Mutating an antibody Fv against a bacterial WYL domain protein

A site built largely from loops, with proline, glycine and small polar residues among a few hydrophobic side chains, poses an awkward chemical problem. A binder has to cover the nonpolar atoms while replacing the water around any polar group it buries. This antibody Fv faced such a site on a bacterial WYL domain containing protein. All structures and effects on binding described here were computed, not measured.

Target sequence: MIPKTREEAIQRLSANLCEVVFRKKTTGDVRQMECTLDPQHMPIGTFQSLGNLDRYELQSDIVPVWDTGKSAWRSFDIKTVLNFDVISE

Starting design: VH: EVQLVESGPSLVKPSQTLSLTCSVTGDSVTRGLWNWIRKFPGNKLEFMGYIFDDGRTFYKPSLKSRISITRDTSKNQYFLQLNSVTAEDTATYYCARYNFIKEQPVSYIAYWGQGTSVTVSS VL: DIQMTQTTSSLSASLGDGITISCRASQDIKNYLNWYQQKPDGTVKLLIYYTSNLGSGVPSRFSGSGSGTDYSLTISNLEQEDIATYFCQQTYTQTGTFGGGTKLEIK

Folding the sequences together gives this model.
Amino acid sequence: MIPKTREEAIQRLSANLCEVVFRKKTTGDVRQMECTLDPQHMPIGTFQSLGNLDRYELQSDIVPVWDTGKSAWRSFDIKTVLNFDVISE
Amino acid sequence: EVQLVESGPSLVKPSQTLSLTCSVTGDSVTRGLWNWIRKFPGNKLEFMGYIFDDGRTFYKPSLKSRISITRDTSKNQYFLQLNSVTAEDTATYYCARYNFIKEQPVSYIAYWGQGTSVTVSS
Amino acid sequence: DIQMTQTTSSLSASLGDGITISCRASQDIKNYLNWYQQKPDGTVKLLIYYTSNLGSGVPSRFSGSGSGTDYSLTISNLEQEDIATYFCQQTYTQTGTFGGGTKLEIK
């Protein structure tokens, strides 16, 4: 089930490793990403490197995530999500 | 200079609770990632758990049912509590702190205590 | 859970020699691999972080390499102070698993 809000997406990502398919607004390309906001699914200390979740993000559709495949912080726009699956709790 | 010193009993009876204190100087326990690690006879190191700077904890799954890590920010200390100990819990216990390189990001244990030896025996 | 294997539990070498200590992970750990030195008095010190980065104050005769599941610590020009046990640690997962250690003796 695709989350309808940024908050719902963050809550699901904070408890799980997920696969998210989304469209980049800049290029139109479809991207597939294994990602999470759950410290359990990250390298040690990685969640702390996020710092505060950006307070500005509360006013936007942008979801920050840890891309486990690329070992990097990424983001996606919740409105462009084509698929959203839980891979692992 | 961050320094960590473990303290607590050196002998604990089976089925009892092991309680250890890490006293920290040189920085606040509210900053960083504060760890408990133990070394068994035979030199095997085992991560036990840690407490984040926001107070959330993570525990090794095999220990989760009997471990608790807490802190006292007014004394600049954090604590290990391990319930229902057996002889298999005999080890040297270390407190430790990770440093972070944010750009990667990556982490490593930058500061280790000297360790405190605990024997679990009747 | 990721297992870290150091197949050599002890090594003997002569002063001035070079040695390599191996560490193998049970899965790809994406270079999240650290090396620590524990001296006989029990003190522990970081040597290498993230596969190949030298820790602060660590002599350049220590180096690290590897990728995927296979990692190595190399010590060149061995000195008496290098008598220690060497541990690898993966930090790719929250359990931060350590290898079993390799004890180095200088003959």
């Amino acid at each position: 089930m695709i989350p309808k809000t940024r908050e719902e997406a963050i809550q699901r990502l904070s408890a799980n490793l997920c696969e998210v398919v989304f469209r980049k607004k800049t290029t139109g390309d479809v991207r597939q990403m294994e990602c999470t906001l759950d410290p359990q699914h990250m390298p040690i200390g990685t969640f702390q490197s996020l710092g505060n979740l950006d307070r500005y993000e509360l006013q936007s559709d942008i979801v920050p995530v840890w891309d486990t495949g690329k070992s990097a912080w990424r983001s996606f726009d919740i409105k462009t999500v084509l698929n959203f699956d839980v891979i692992s709790e | 200079e961050v320094q960590l010193v473990e303290s607590g009993p050196s002998l604990v009876k089976p089925s009892q609770t092991l309680s250890l204190t890490c006293s920290v100087t040189g920085d606040s326990v509210t900053r960083g990632l504060w760890n408990w690690i133990r070394k068994f006879p035979g030199n095997k190191l085992e991560f036990m758990g840690y407490i984040f700077d926001d107070g959330r904890t993570f525990y090794k799954p095999s220990l989760k049912s009997r471990i608790s890590i807490t802190r006292d920010t007014s004394k600049n200390q954090y604590f290990l509590q391990l319930n229902s100990v057996t002889a298999e819990d005999t080890a040297t216990y270390y407190c430790a702190r990770y440093n972070f390189i944010k750009e990667q990001p990556v982490s490593y244990i930058a500061y280790w205590g000297q360790g405190t030896s605990v024997t679990v025996s009747s | 859970d990721i297992q870290m294997t150091q197949t050599t539990s002890s090594l003997s070498a002569s002063l001035g020699d070079g040695i390599t200590i191996s560490c193998r992970a049970s899965q790809d750990i994406k270079n999240y691999l650290n090396w620590y030195q524990q001296k006989p008095d029990g003190t522990v010190k970081l040597l290498i972080y993230y596969t190949s980065n030298l820790g602060s104050g660590v002599p350049s005769r220590f180096s690290g390499s590897g990728s995927g599941t296979d990692y190595s610590l190399t010590i060149s020009n061995l000195e008496q102070e290098d008598i220690a046990t060497y541990f690898c640690q993966q930090t790719y997962t929250q359990t931060g698993t350590f290898g079993g250690g390799t004890k180095l003796e200088i003959k």

Numbering is sequential along each chain. Antibody residues are marked heavy or light, and the rest belong to the target.

The site ran from a loop at P39 to G45 into a helix at T46 to S49, with W66, T68, G69, S71 and W73 alongside. In the starting model, heavy Y98, heavy S107 and light T91 lay against I44, and the latter two also hydrogen-bonded to its backbone. Light Q94 bonded to the backbone of P39, M42 and P43, and light K30 to that of G69. Light Y32 rested on P43, heavy F52 on P39 and Q48, heavy F100 on G45 and Q48, and heavy P105 on T46, S49 and W66.

The first mutant, heavy W34R, was predicted to be neutral. Neither tryptophan nor arginine at this CDR-H1 position made a lasting contact with the target, which may be why so different a side chain was tolerated. Some contacts shifted elsewhere with no net benefit, and the starting design remained the best design so far.

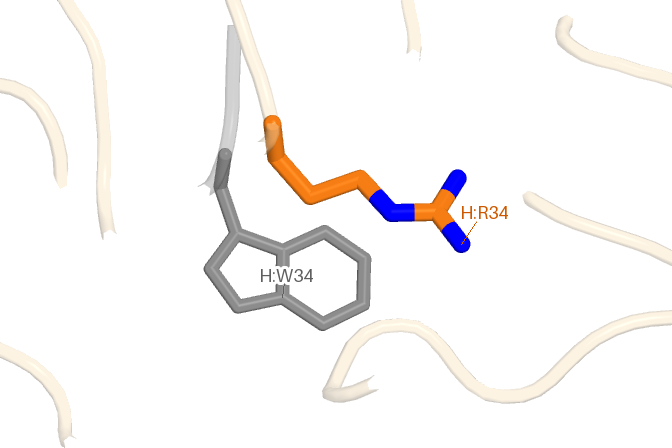
Heavy W34R is shown with the old side chain in gray and the new in orange; target residues, blue in close-ups, are too distant to appear here. Dashes in these pictures mark polar contacts in a single prediction; a bond that most other predictions lack is treated as absent in the text.

Heavy S107T, in CDR-H3, lowered computed binding. Threonine kept both the hydrogen bond to the I44 backbone and the packing against that residue, so the contacts do not explain the loss. The extra methyl group may have been awkward in a close-fitting spot. Serine stayed.

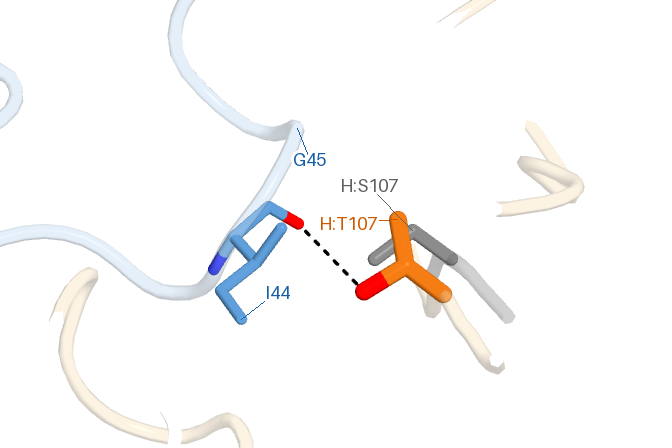
Heavy S107T is shown beside target I44 and G45.

Heavy L33Y, heavy K102T and light T93L together were predicted to be strongly deleterious. The original residues had only grazed the target: heavy L33 at I44, G45 and Q48, heavy K102 at S49, and light T93 at M42 and I44. The mutant could not be placed reliably on the target and was dropped. Added bulk near I44 is a possible cause, though no single mutation can be blamed.

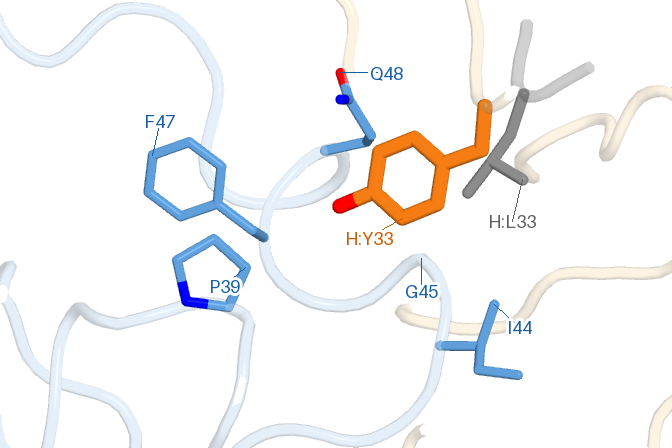
Heavy L33Y is shown with target P39, I44, G45, F47 and Q48.

With heavy F52A, heavy R56I and heavy Q104R, predicted affinity increased. In CDR-H2, alanine gave up the phenylalanine's packing on P39 and Q48 and only brushed Q48, while isoleucine lost the arginine's faint contact with P39 and target F47. The new arginine in CDR-H3 lightly touched W66 as well as S71. Since contacts were mostly lost, they offer no clear explanation, and the gain belongs to the set as a whole. All three mutations were carried forward.

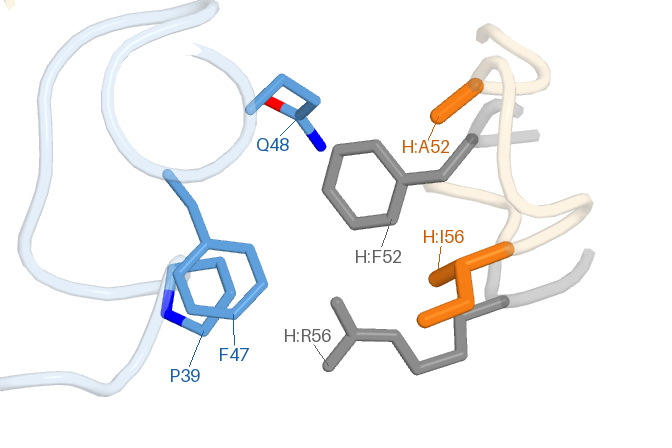
Heavy F52A and heavy R56I are shown with target P39, F47 and Q48.

On that background, heavy F100W, heavy S107T and light T93S sent computed binding sharply down. Tryptophan lay against Q48 where phenylalanine had covered G45, threonine kept the bond to I44, and light S93 remained as peripheral as its predecessor. Heavy F58 also came away from Q40. Heavy S107T had been unfavorable alone and may have contributed again, but the shares cannot be separated. None was kept.

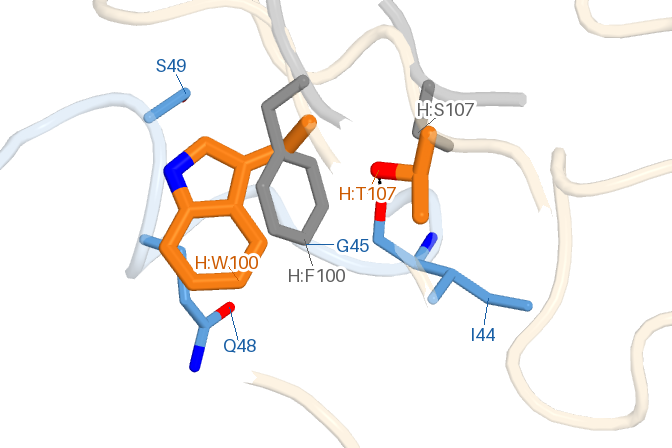
Heavy S107T and heavy F100W are shown with target I44, G45, Q48 and S49.

The single mutation heavy F58D caused a large decrease in predicted affinity. The phenylalanine had packed against Q40, whereas aspartate hardly reached P39 and Q40, and light Q94 lost its hydrogen bonds to the P39 and M42 backbone. New contacts elsewhere, including a bond from heavy Y50 to Q48, did not compensate. The ring probably supported this end of the target loop in a way that a short, charged side chain could not, and it was retained.

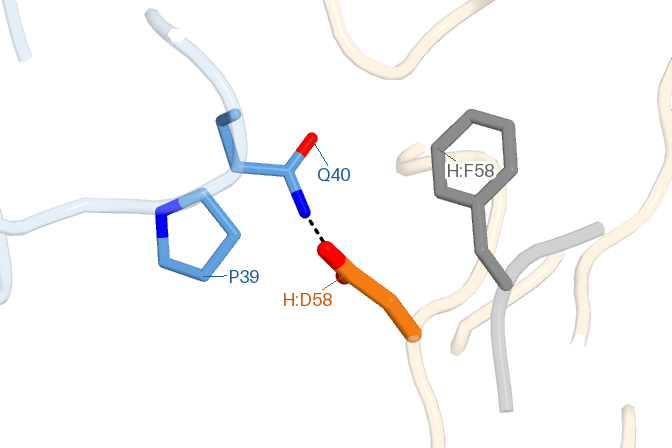
Heavy F58D is shown next to target P39 and Q40.

Heavy F100V was predicted to be beneficial. Valine covered G45 just as phenylalanine had, and nearby heavy K102 now settled against S49. Glycine has no side chain and allows a close approach, so a compact hydrophobic residue may have let CDR-H3 sit more snugly against the start of the helix. This mutant became the best design so far.

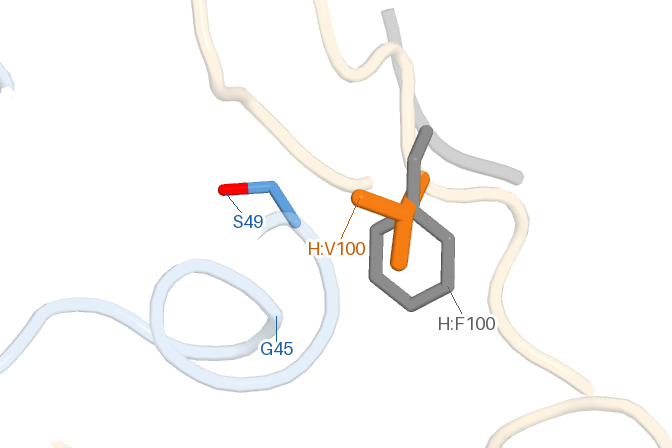
Heavy F100V is shown with target G45 and S49.

Combining heavy S107W, light T91M and light G96L made computed binding fall steeply. All three original residues bordered I44, with heavy S107 and light T91 bonding to its backbone and light G96 just touching it. No dependable model of the complex emerged, and the set was discarded. Each replacement was larger, which suggests that the space for I44 had been overfilled.

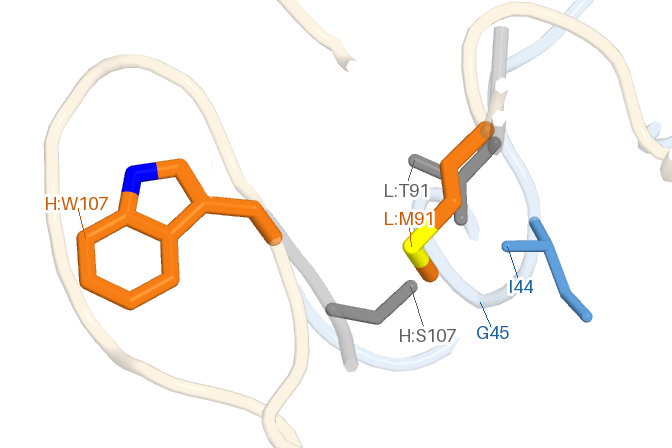
Heavy S107W and light T91M are shown with target I44 and G45.

Heavy S107R alone was predicted to be highly deleterious. Where serine had bonded to the I44 backbone, arginine left the binding geometry uncertain, so a change at this one position was enough to unsettle the model. A small hydroxyl can tuck in beside a main chain, whereas a long, charged side chain probably found neither room nor solvation there. Serine was again retained.

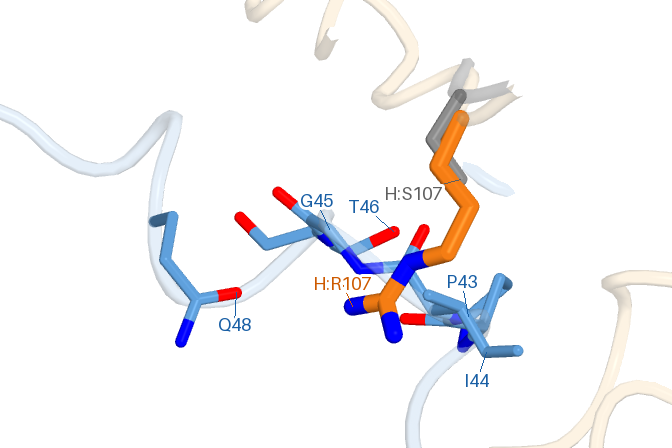
Heavy S107R is overlaid on the earlier design's pose, with target P43, I44, G45, T46 and Q48.

The next mutant carried heavy D53T, heavy S107H and light Y92L, and its predicted affinity was far lower. Heavy D53 had only skimmed Q48, and light Y92 had done the same at M42 and P43. The new contacts could not be assigned with confidence. Histidine in place of the hydrogen-bonding serine is the natural suspect, although this mutant did not isolate it. The set was left behind.

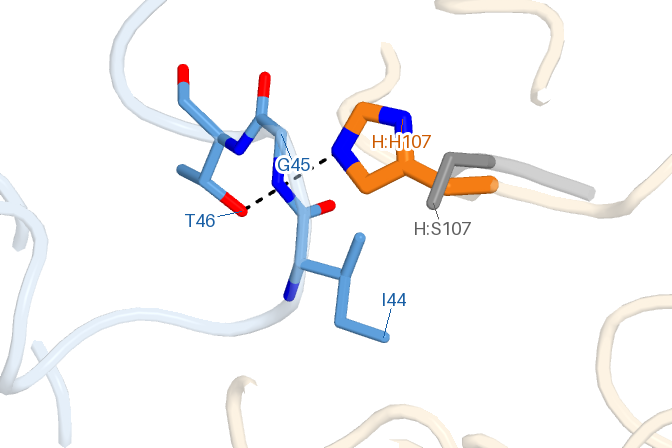
Heavy S107H is shown with target I44, G45 and T46.

Heavy D53T, heavy P105Y and light Y92F also brought computed binding far down and were not adopted. Heavy T53 and light F92 kept the marginal contacts of the residues they replaced. Tyrosine reached further than proline, lying against G45, T46, W66 and W73 and hydrogen-bonding to S49. However, heavy L33 lost its packing on Q48, heavy K102 its packing on S49, and light Q94 its bond to P39. Proline restricts the backbone and may have held CDR-H3 in a shape worth more than the added contacts.

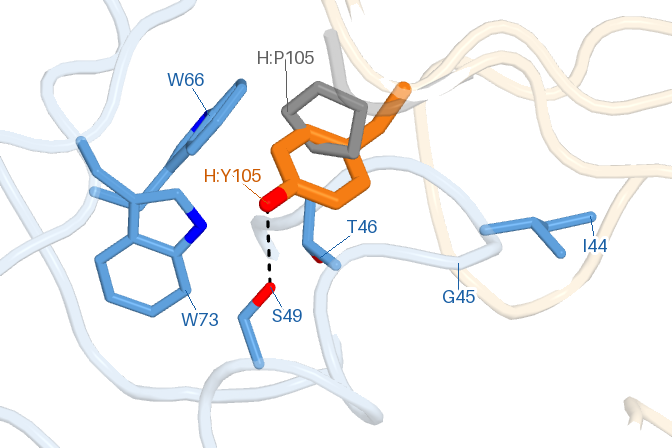
Heavy P105Y is shown among target I44, G45, T46, S49, W66 and W73.

For light Y32T, in CDR-L1, predicted affinity decreased greatly. Tyrosine had rested on P43, and threonine made no persistent contact with the target. Aromatic rings pair well with the ring of proline, and threonine was probably too short to substitute. The tyrosine stayed.

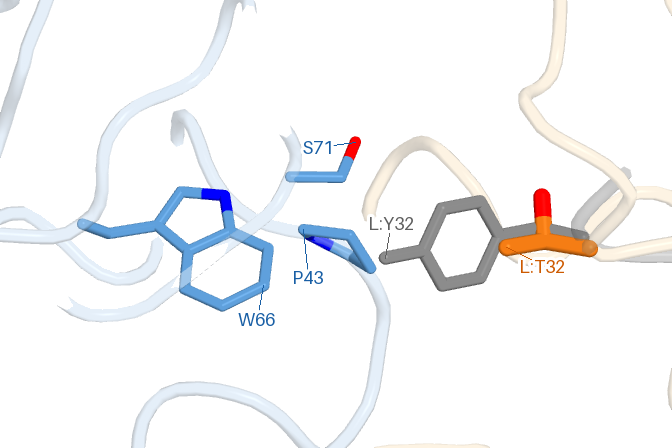
Light Y32T is shown with target P43, W66 and S71.

Heavy L33G, heavy S107R and light Y92L were jointly predicted to be very deleterious. They removed the leucine against Q48, the serine bonded to I44 and the tyrosine near M42 and P43, and no convincing bound arrangement remained. Heavy S107R had done as much alone, so this rejected mutant says little about the other two mutations.

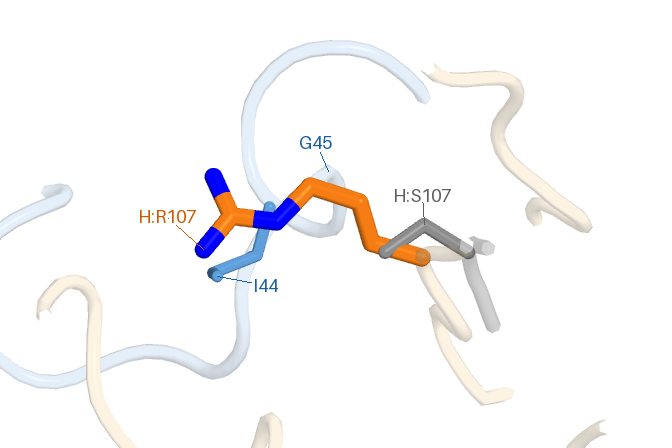
Heavy S107R is superimposed on the earlier design's pose, beside target I44 and G45.

With heavy L33F and light G96D, computed binding again dropped a long way. Leucine had packed against Q48 and glycine had lain at the edge of I44, but the mutant's position on the target was uncertain. A rigid ring might have crowded the helix, or a carboxylate might have been buried beside the isoleucine. Neither mutation was kept.

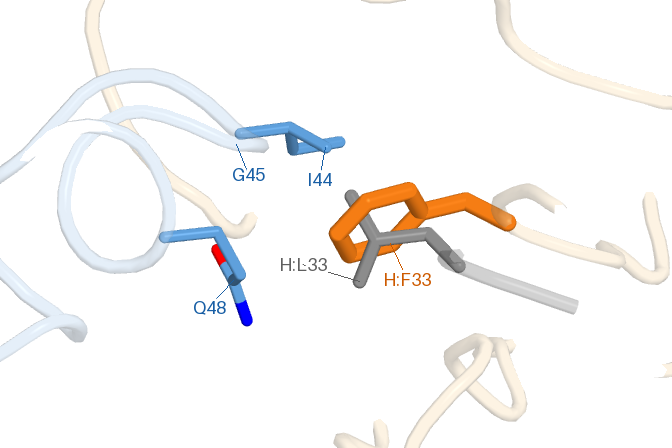
Heavy L33F is shown with target I44, G45 and Q48.

Pairing heavy K102L with light T91D produced a severe loss of predicted affinity. Lysine had lain against S49, and threonine had both packed against I44 and bonded to it, main chain to main chain. The mutant gave no trustworthy complex and was set aside. Aspartate would be a poor neighbor for isoleucine, but the loss of the lysine may also have mattered.

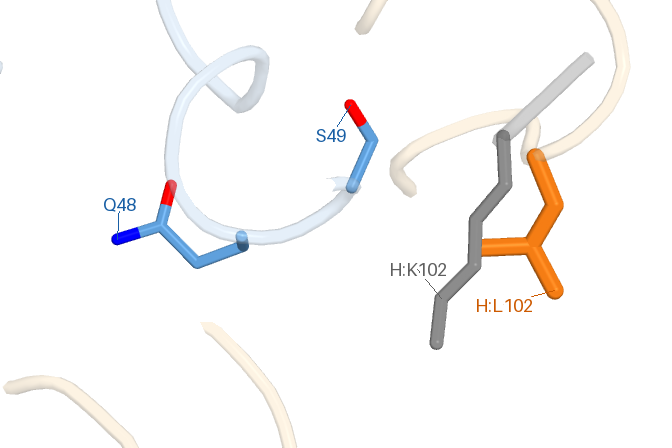
Heavy K102L is overlaid on the earlier design's pose, with target Q48 and S49.

Heavy Y98I with light Y92F raised computed binding. Isoleucine maintained the tyrosine's packing against I44, and light F92 still only brushed M42 and P43. The new contacts appeared elsewhere: framework residue heavy F47 met I44, heavy A52 met Q48, and heavy I56 met target F47. A smaller residue beside I44 may have let the target sit deeper, although neither mutation was tested alone. Both joined the best design so far.

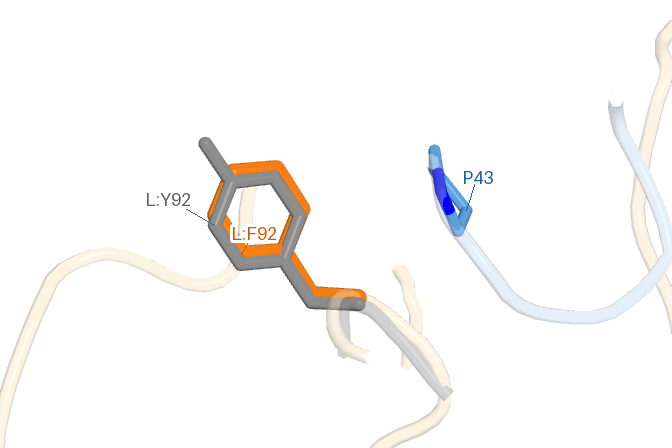
Light Y92F is shown beside target P43.

Light T91I with light G96M was predicted to be deleterious. Isoleucine still packed against I44, but the main-chain hydrogen bond was gone, and methionine touched I44 only lightly, as glycine had. Heavy L33 and heavy Y50 gained contact with I44, while heavy F47 lost it and heavy I56 left target F47. The larger side chains probably shifted the target loop enough to break the backbone pairing. The pair was not carried forward.

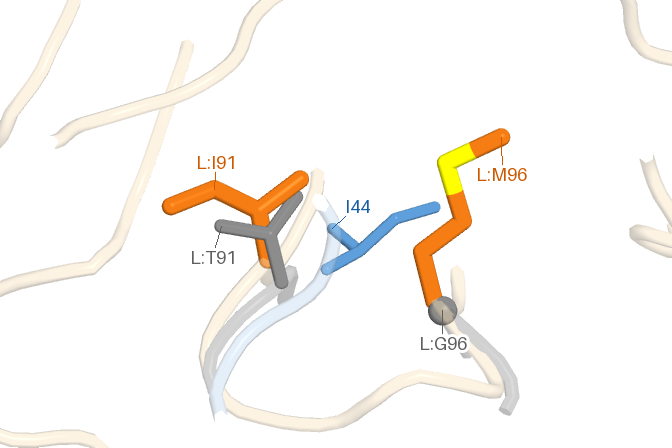
Light T91I and light G96M are shown with target I44.

The best design overall therefore carried heavy F52A, R56I, Y98I, F100V and Q104R, together with light Y92F. Its predicted binding was far better than that of the starting design, and its interface was modelled with confidence.

Final design: VH: EVQLVESGPSLVKPSQTLSLTCSVTGDSVTRGLWNWIRKFPGNKLEFMGYIADDGITFYKPSLKSRISITRDTSKNQYFLQLNSVTAEDTATYYCARINVIKERPVSYIAYWGQGTSVTVSS VL: DIQMTQTTSSLSASLGDGITISCRASQDIKNYLNWYQQKPDGTVKLLIYYTSNLGSGVPSRFSGSGSGTDYSLTISNLEQEDIATYFCQQTFTQTGTFGGGTKLEIK

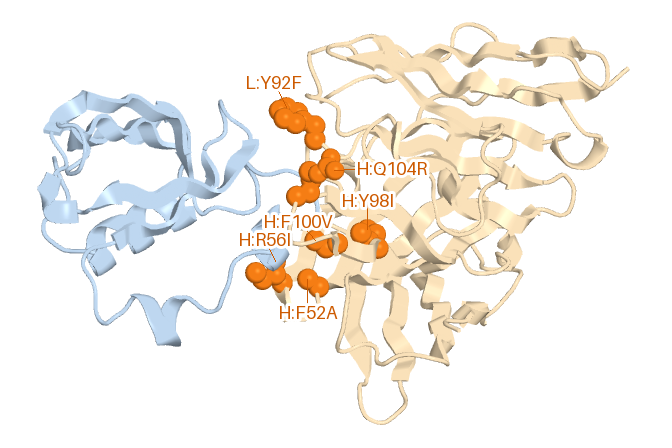
The whole final complex is shown with the target in pale blue, the binder in pale orange and the side chains that differ from the start as orange spheres.

The predictions favor a binder that surrounds the side chain of I44 while hydrogen-bonding to the backbone of its loop. That means serine at heavy 107, threonine at light 91 with its main-chain bond intact, and glutamine at light 94, which was never varied, reaching the backbone of P39, M42 and P43. Hydrophobic residues at heavy 47 and 98 complete the enclosure. Around it, the models favor aromatic rings at light 32 for P43 and heavy 58 for Q40, and a compact valine at heavy 100 over G45. Less certainly, because they changed only in combinations, they favor proline at heavy 105 against T46, S49 and W66, leucine at heavy 33 and alanine at heavy 52 beside Q48, and glycine at light 96. The things to avoid are enlarging heavy 107, adding bulk or charge around I44, and trading the flanking rings at light 32 and heavy 58 for short polar side chains.